The starting design is a helical minibinder of 65 residues that rests its second and third helices against loops of serine acetyltransferase from Stenotrophomonas.

Target sequence: MTEVPATETLLSLLNADLRAARAGAEPSLMSGLARYFVDPGFATVVRYRLSVFARRFGKVGRVLSKLMWLYNVRVSACYLSPSSRIGPGLFLPHAAAVVVGDGVVAGRDLQLYQSVTLGQRGTQYPCIGDGVIIFAGACVLGSLQVGDEAVVGANAVVLRSVPPRSTVAGVPARELAGK

Starting binder: ELEEMVRQLRELLARRPIMERDRRRMERLLDDAEAMIAQMRREGATPEDRAVVRAILESVHIYLQ

Modelled complex:
Amino acid sequence: MTEVPATETLLSLLNADLRAARAGAEPSLMSGLARYFVDPGFATVVRYRLSVFARRFGKVGRVLSKLMWLYNVRVSACYLSPSSRIGPGLFLPHAAAVVVGDGVVAGRDLQLYQSVTLGQRGTQYPCIGDGVIIFAGACVLGSLQVGDEAVVGANAVVLRSVPPRSTVAGVPARELAGK
Amino acid sequence: ELEEMVRQLRELLARRPIMERDRRRMERLLDDAEAMIAQMRREGATPEDRAVVRAILESVHIYLQ
């Protein structure tokens, strides 16, 4: 079931991604071009978006998508599957060794730090909400939901769903004690 | 030590030019860490509890770099 909003064009995605990389600053062509050449994280996101976009063009498009994905892997060491669906505003502050599996679905304004894995357990992948931050070295594995605005702490291993606006950490991850 | 880390991170966070949304998120993380530290003081701390708090504080520190 496809629920892609009519306003999520390639350009609208790239502008949101640029805004995220620039801490909210208004996107422009010049700022996008400049950022691509000096910000490895933004460049990695651009190549991811192109790889996903290419899949729209039939069998040829899928080949081109795979080639772009391979290029992105070679230059960034990040494995961002073109089969995943990540909303606008994807931000990779330190793009290195980030893995996003084929079936991952995520909302907008996702932040993924270095060495994060969003992967399967069995045949199932996580579903991630809006505004989620996943800190360095964390693994989010299997059929689970990470609620809107949740935070996954560094090196956490998440094996169960995470409530919205909660913070989890540890191996296995658990909520921080609240009030 | 952990309490000092929280104090240092709040000071650093207050000085960084970041989006207000992100500031509120980081302040919330620090609030959560303080709450857990306070609980550890009342009920005793396991090494695992200390590691969880440290991971959160290090996460905020990474964000601010």

In the binder's helix 2, R25 hydrogen-bonds to the target's backbone, while L29, D32 and M36 lie along target V151, T167 and L176. Helix 3 runs from target R174, which pairs with binder D49, across to target F135 and Y113. Every structure and outcome here is computed, and nothing has been measured.

Each variant makes swaps in the incumbent, the best binder so far, and is compared with it.

## Variant 1: positions 22 and 29

Q: What do D to A at position 22 and L to F at position 29 do in helix 2?

A: They bring a predicted loss. Binder D22 grazes target Q111, and binder L29 sits against target V151 and T167. A ring may be too bulky there, but the variant cannot be placed reliably, so its contacts are unknown.

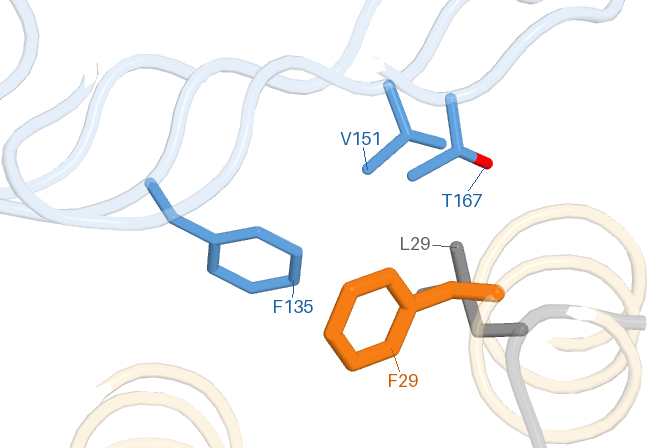
L to F at position 29, with the old side chain gray, the new one orange, and target F135, V151 and T167 blue. Each close-up shows one of several predicted models, with close polar atoms joined by dashes; some don't hold up in repeat predictions, and the text doesn't count them.

## Variant 2: positions 25 and 59

Q: How about R to Y at position 25 and S to Y at position 59?

A: The modelled interface deteriorates. Both original residues hydrogen-bond to the target's backbone, the serine of helix 3 at target A154. Tyrosines might not fit these spaces, though the pose is too uncertain to tell.

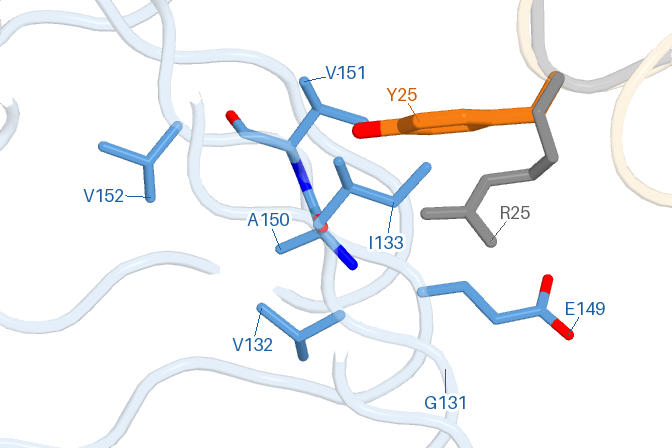
R to Y at position 25, laid onto the incumbent's pose near target G131, I133 and E149.

## Variant 3: positions 25 and 26

Q: What follows from R to M at position 25 with M to W at position 26?

A: Binding is less likely, by the model. Methionine cannot make arginine's hydrogen bonds, and tryptophan adds bulk where binder M26 brushes target I133 and F135. Without a dependable pose, the cause stays open.

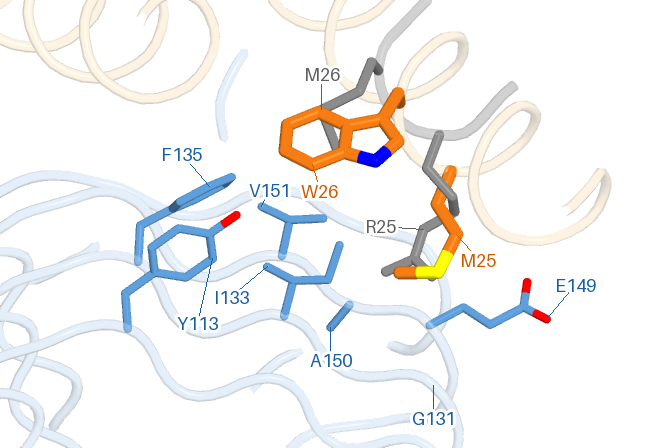
R to M at position 25 and M to W at position 26, near target I133, F135 and E149.

## Variant 4: positions 22 and 63

Q: How do D to E at position 22 and Y to N at position 63 fare?

A: The modelled interaction gets weaker. The first swap lengthens an acid near target Q111, and the second removes a ring that leans on target F135. Either could matter, and the new contacts are unresolved.

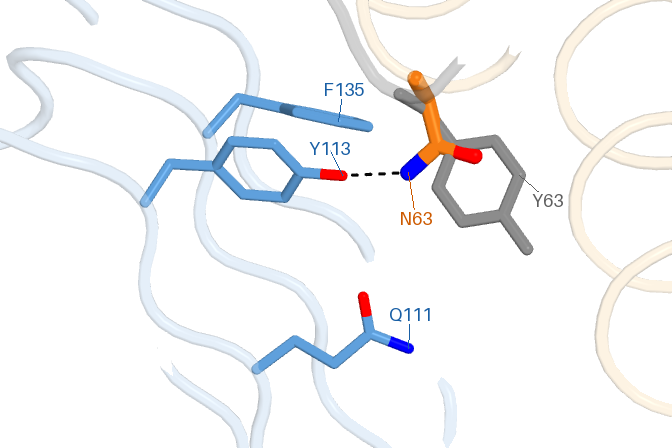
Y to N at position 63, beside target Q111, Y113 and F135.

## Variant 5: position 36

Q: What does M to E at position 36, late in helix 2, do alone?

A: It gives a predicted gain and is carried forward. Methionine simply rests on target L176. Glutamate forms a salt bridge with target R174 and a hydrogen bond to the backbone of target A177, apparently using polar partners that methionine leaves idle.

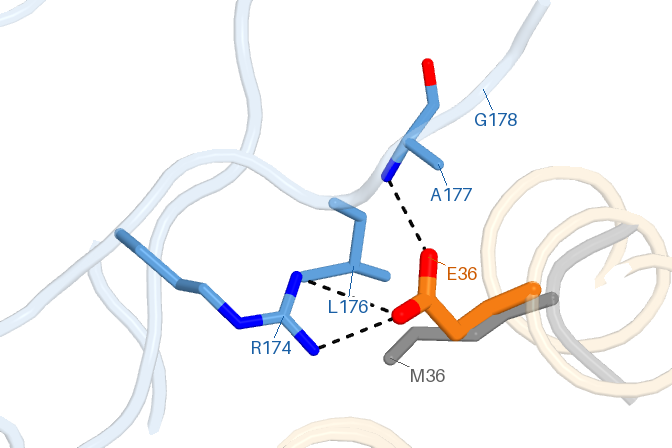
M to E at position 36, with target R174, L176 and A177.

## Variant 6: positions 25 and 56

Q: What happens with R to H at position 25 and I to M at position 56?

A: The predicted loss is large. Histidine lacks arginine's reach toward target G131 and E149. Flexible methionine may also sit less snugly than isoleucine over target T167, A169 and L176. No trustworthy pose is available to check either idea.

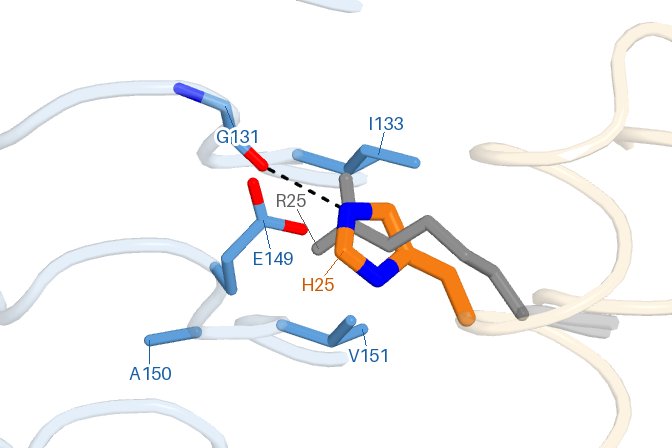
R to H at position 25, near target G131, I133 and E149.

## Variant 7: positions 25 and 36

Q: And R to M at position 25 with E to V at position 36?

A: This variant is less likely to bind, by the model. Methionine still touches target I133 and E149, without arginine's polar bonds. Valine gives up glutamate's bonds and only skims target L176 and A177. New contacts from binder R21 and D22 to target D109 and Q111 do not appear to compensate.

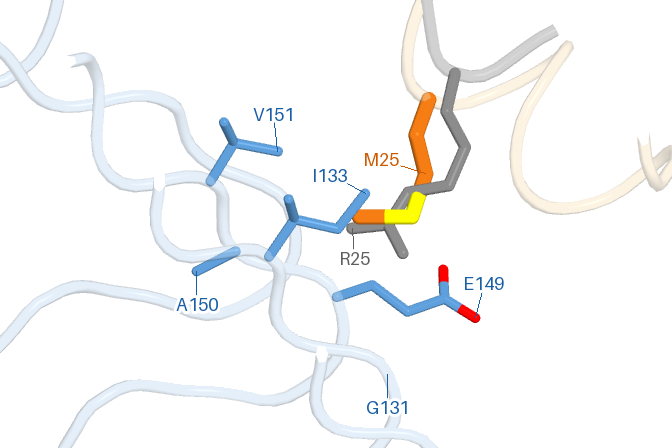
R to M at position 25, with target G131, I133 and E149.

## Variant 8: positions 32 and 59

Q: What comes of D to Y at position 32 and S to W at position 59?

A: The modelled interface deteriorates sharply, leaving no reliable pose. Two small residues that hydrogen-bond to target T167 and the backbone of target A154 become large aromatics. Crowding and lost bonds are plausible causes.

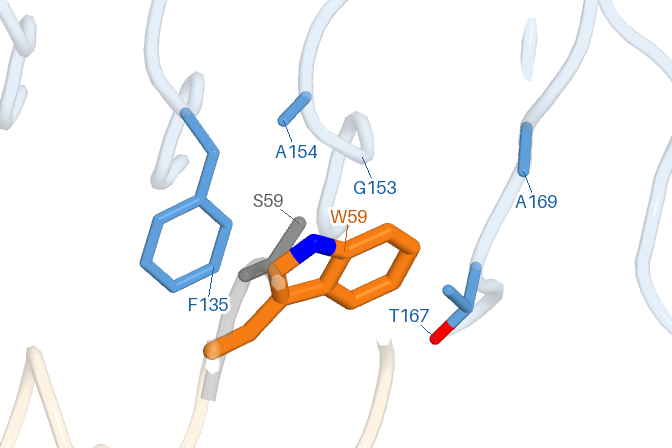
S to W at position 59, among target F135, G153 and A154.

## Variant 9: positions 19 and 32

Q: How do M to Y at position 19, in a loop, and D to V at position 32 compare?

A: The result is a predicted loss. Tyrosine keeps methionine's contact with target A23. Valine stays against target L176 but cannot hydrogen-bond to target T167, which may be the cost. Binder Y63 also loses its hold on target F135.

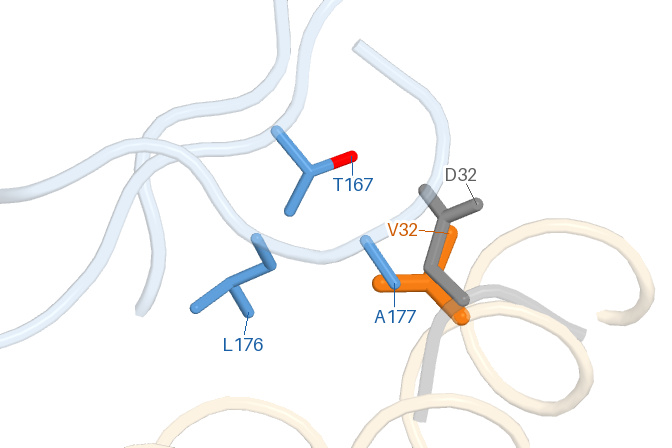
D to V at position 32, beside target T167 and L176.

## Variant 10: positions 25 and 63

Q: What about R to I at position 25 and Y to F at position 63?

A: The modelled interaction gets stronger, and both swaps stay. Isoleucine keeps only the contact with target I133, while phenylalanine preserves the ring against target F135. Binder M19, R21 and D22 gain contacts with target G24, D109 and Q111, respectively. Arginine's bonds are evidently dispensable in this setting, though neither swap can take sole credit.

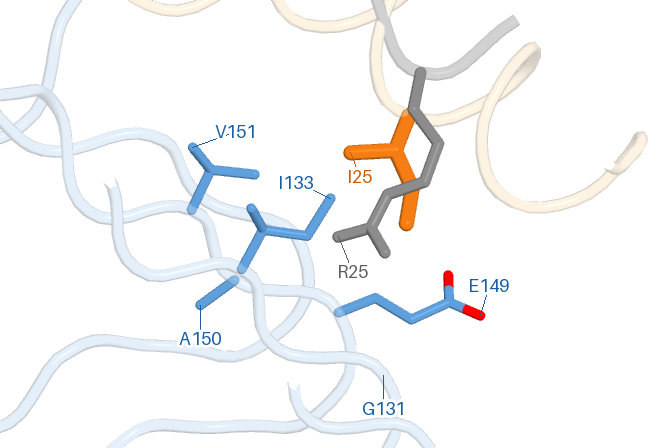
R to I at position 25, near target I133 and E149.

## Variant 11: positions 1 and 52

Q: What is the effect of E to S at position 1 and V to E at position 52?

A: A predicted gain makes this the incumbent. Position 1 has no lasting target contact either way. In helix 3, valine's contacts with target A169, R174 and L176 give way to a glutamate that touches target G170 and forms a salt bridge with R174. That pairing may outweigh the contacts lost by binder I56, S59 and I62.

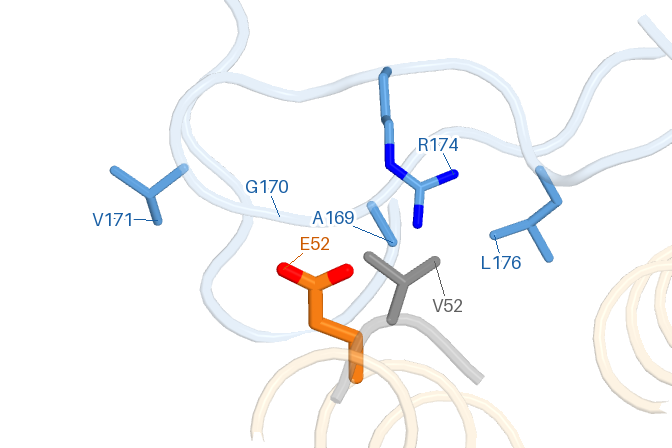
V to E at position 52, with target A169, G170 and R174.

## Variant 12: positions 62 and 63

Q: Near the end of helix 3, what do I to E at position 62 and F to H at position 63 change?

A: The modelled interface improves, and both are kept. In the incumbent, these two nonpolar residues make only glancing contact. Glutamate now lies against target H94 and Y113 and hydrogen-bonds to H94, while the new histidine bonds to target Y113. This patch seems to suit polar partners.

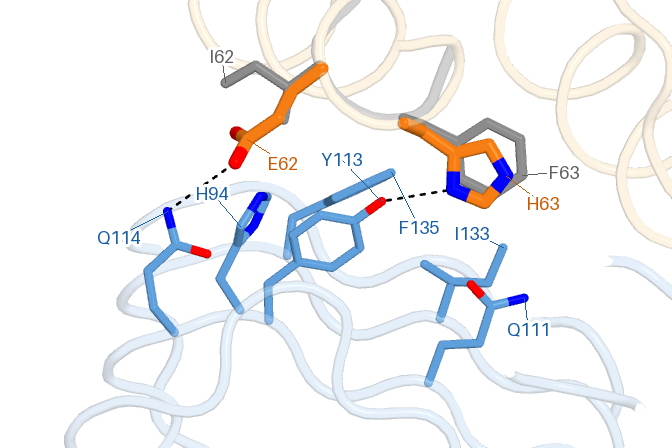
I to E at position 62 and F to H at position 63, with target H94, Y113 and F135.

## Variant 13: positions 26 and 35

Q: Where do M to A at position 26 and A to G at position 35 lead?

A: Binding becomes far less likely, by the model. Alanine loses methionine's light touch on target I133 and F135, and position 35 only grazes the target around A177 either way. These contacts hardly explain so large a change, though glycine may destabilize helix 2.

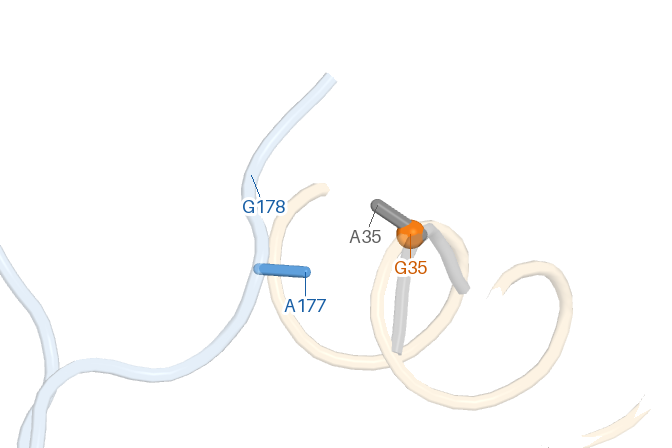
A to G at position 35, beside target A177 and G178.

## Variant 14: positions 27 and 29

Q: How does helix 2 take E to R at position 27 and L to A at position 29?

A: The pair yields a predicted gain and joins the incumbent. Position 27 makes no steady target contact before or after. Leucine presses on target V151, whereas alanine just brushes V151 and T167. Binder D49, E52 and I56 gain contacts with target R174, A169 and T167, so the smaller side chain may let helix 3 settle closer.

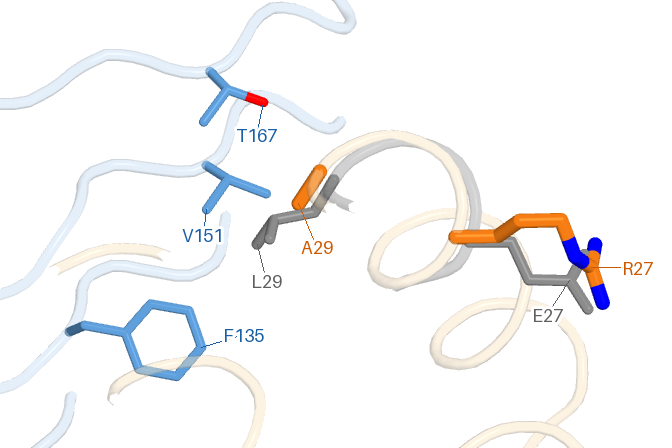
E to R at position 27 and L to A at position 29, with target F135, V151 and T167.

## Variant 15: positions 28 and 36

Q: What results from R to N at position 28 and E to Q at position 36?

A: Predicted binding is about the same, and the incumbent stays. Asparagine keeps arginine's hydrogen bond to the backbone of target R165 but drops the one to target E149. Glutamine loses the salt bridge with target R174 yet still bonds to the backbone of target A177, suggesting that charge is not essential at position 36.

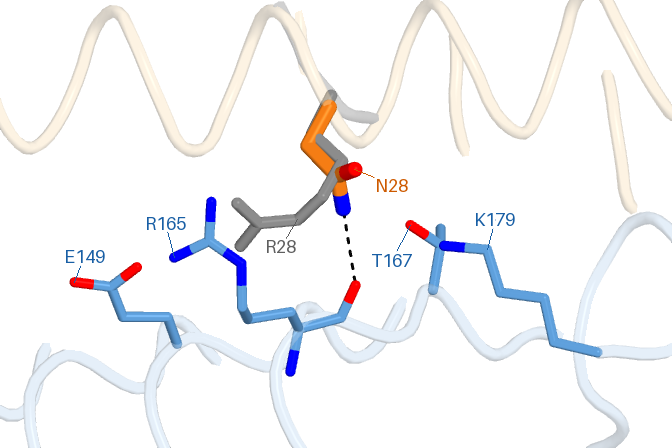
R to N at position 28, near target E149 and R165.

## The best design and what the target wants

Variant 14 ranks highest, with a confidently predicted interface, and is far more likely to bind than the start, by the model.

Its sequence: SLEEMVRQLRELLARRPIMERDRRIMRRALDDAEAEIAQMRREGATPEDRAEVRAILESVHEHLQ

It differs from the start at binder S1, I25, R27, A29, E36, E52, E62 and H63.

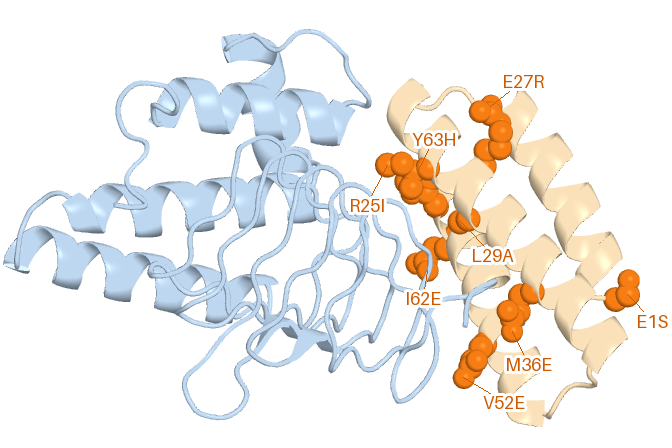
The whole complex, with the target pale blue, the binder pale orange and side chains that differ from the start as orange spheres.

The predictions favor a compact nonpolar center surrounded by polar partners. Binder I56 covers target T167, A169 and L176, and binder M26 meets target F135. Nearby binder positions seem best kept small: alanine at 29, aspartate at 32 to bond with target T167, and serine at 59 to bond with the backbone of target A154.

At one end, binder E36, D49 and E52 surround target R174. Position 36 has the only gain traced to a single swap, and appears to need a side chain that can hydrogen-bond to the backbone of target A177. At the other end, binder E62 and H63 supply hydrogen bonds to target H94, Q114 and Y113. Along helix 2, binder R21, D22, R24 and R28 engage target D109, Q111, E149 and R165, and isoleucine serves at position 25.

The predictions disfavor variants with large aromatics at binder positions 25, 26, 29, 32 or 59, valine at 32 or 36, methionine at 56, or alanine at 26 together with glycine at 35. All those swaps come in pairs, so each is a caution whose individual effect remains uncertain.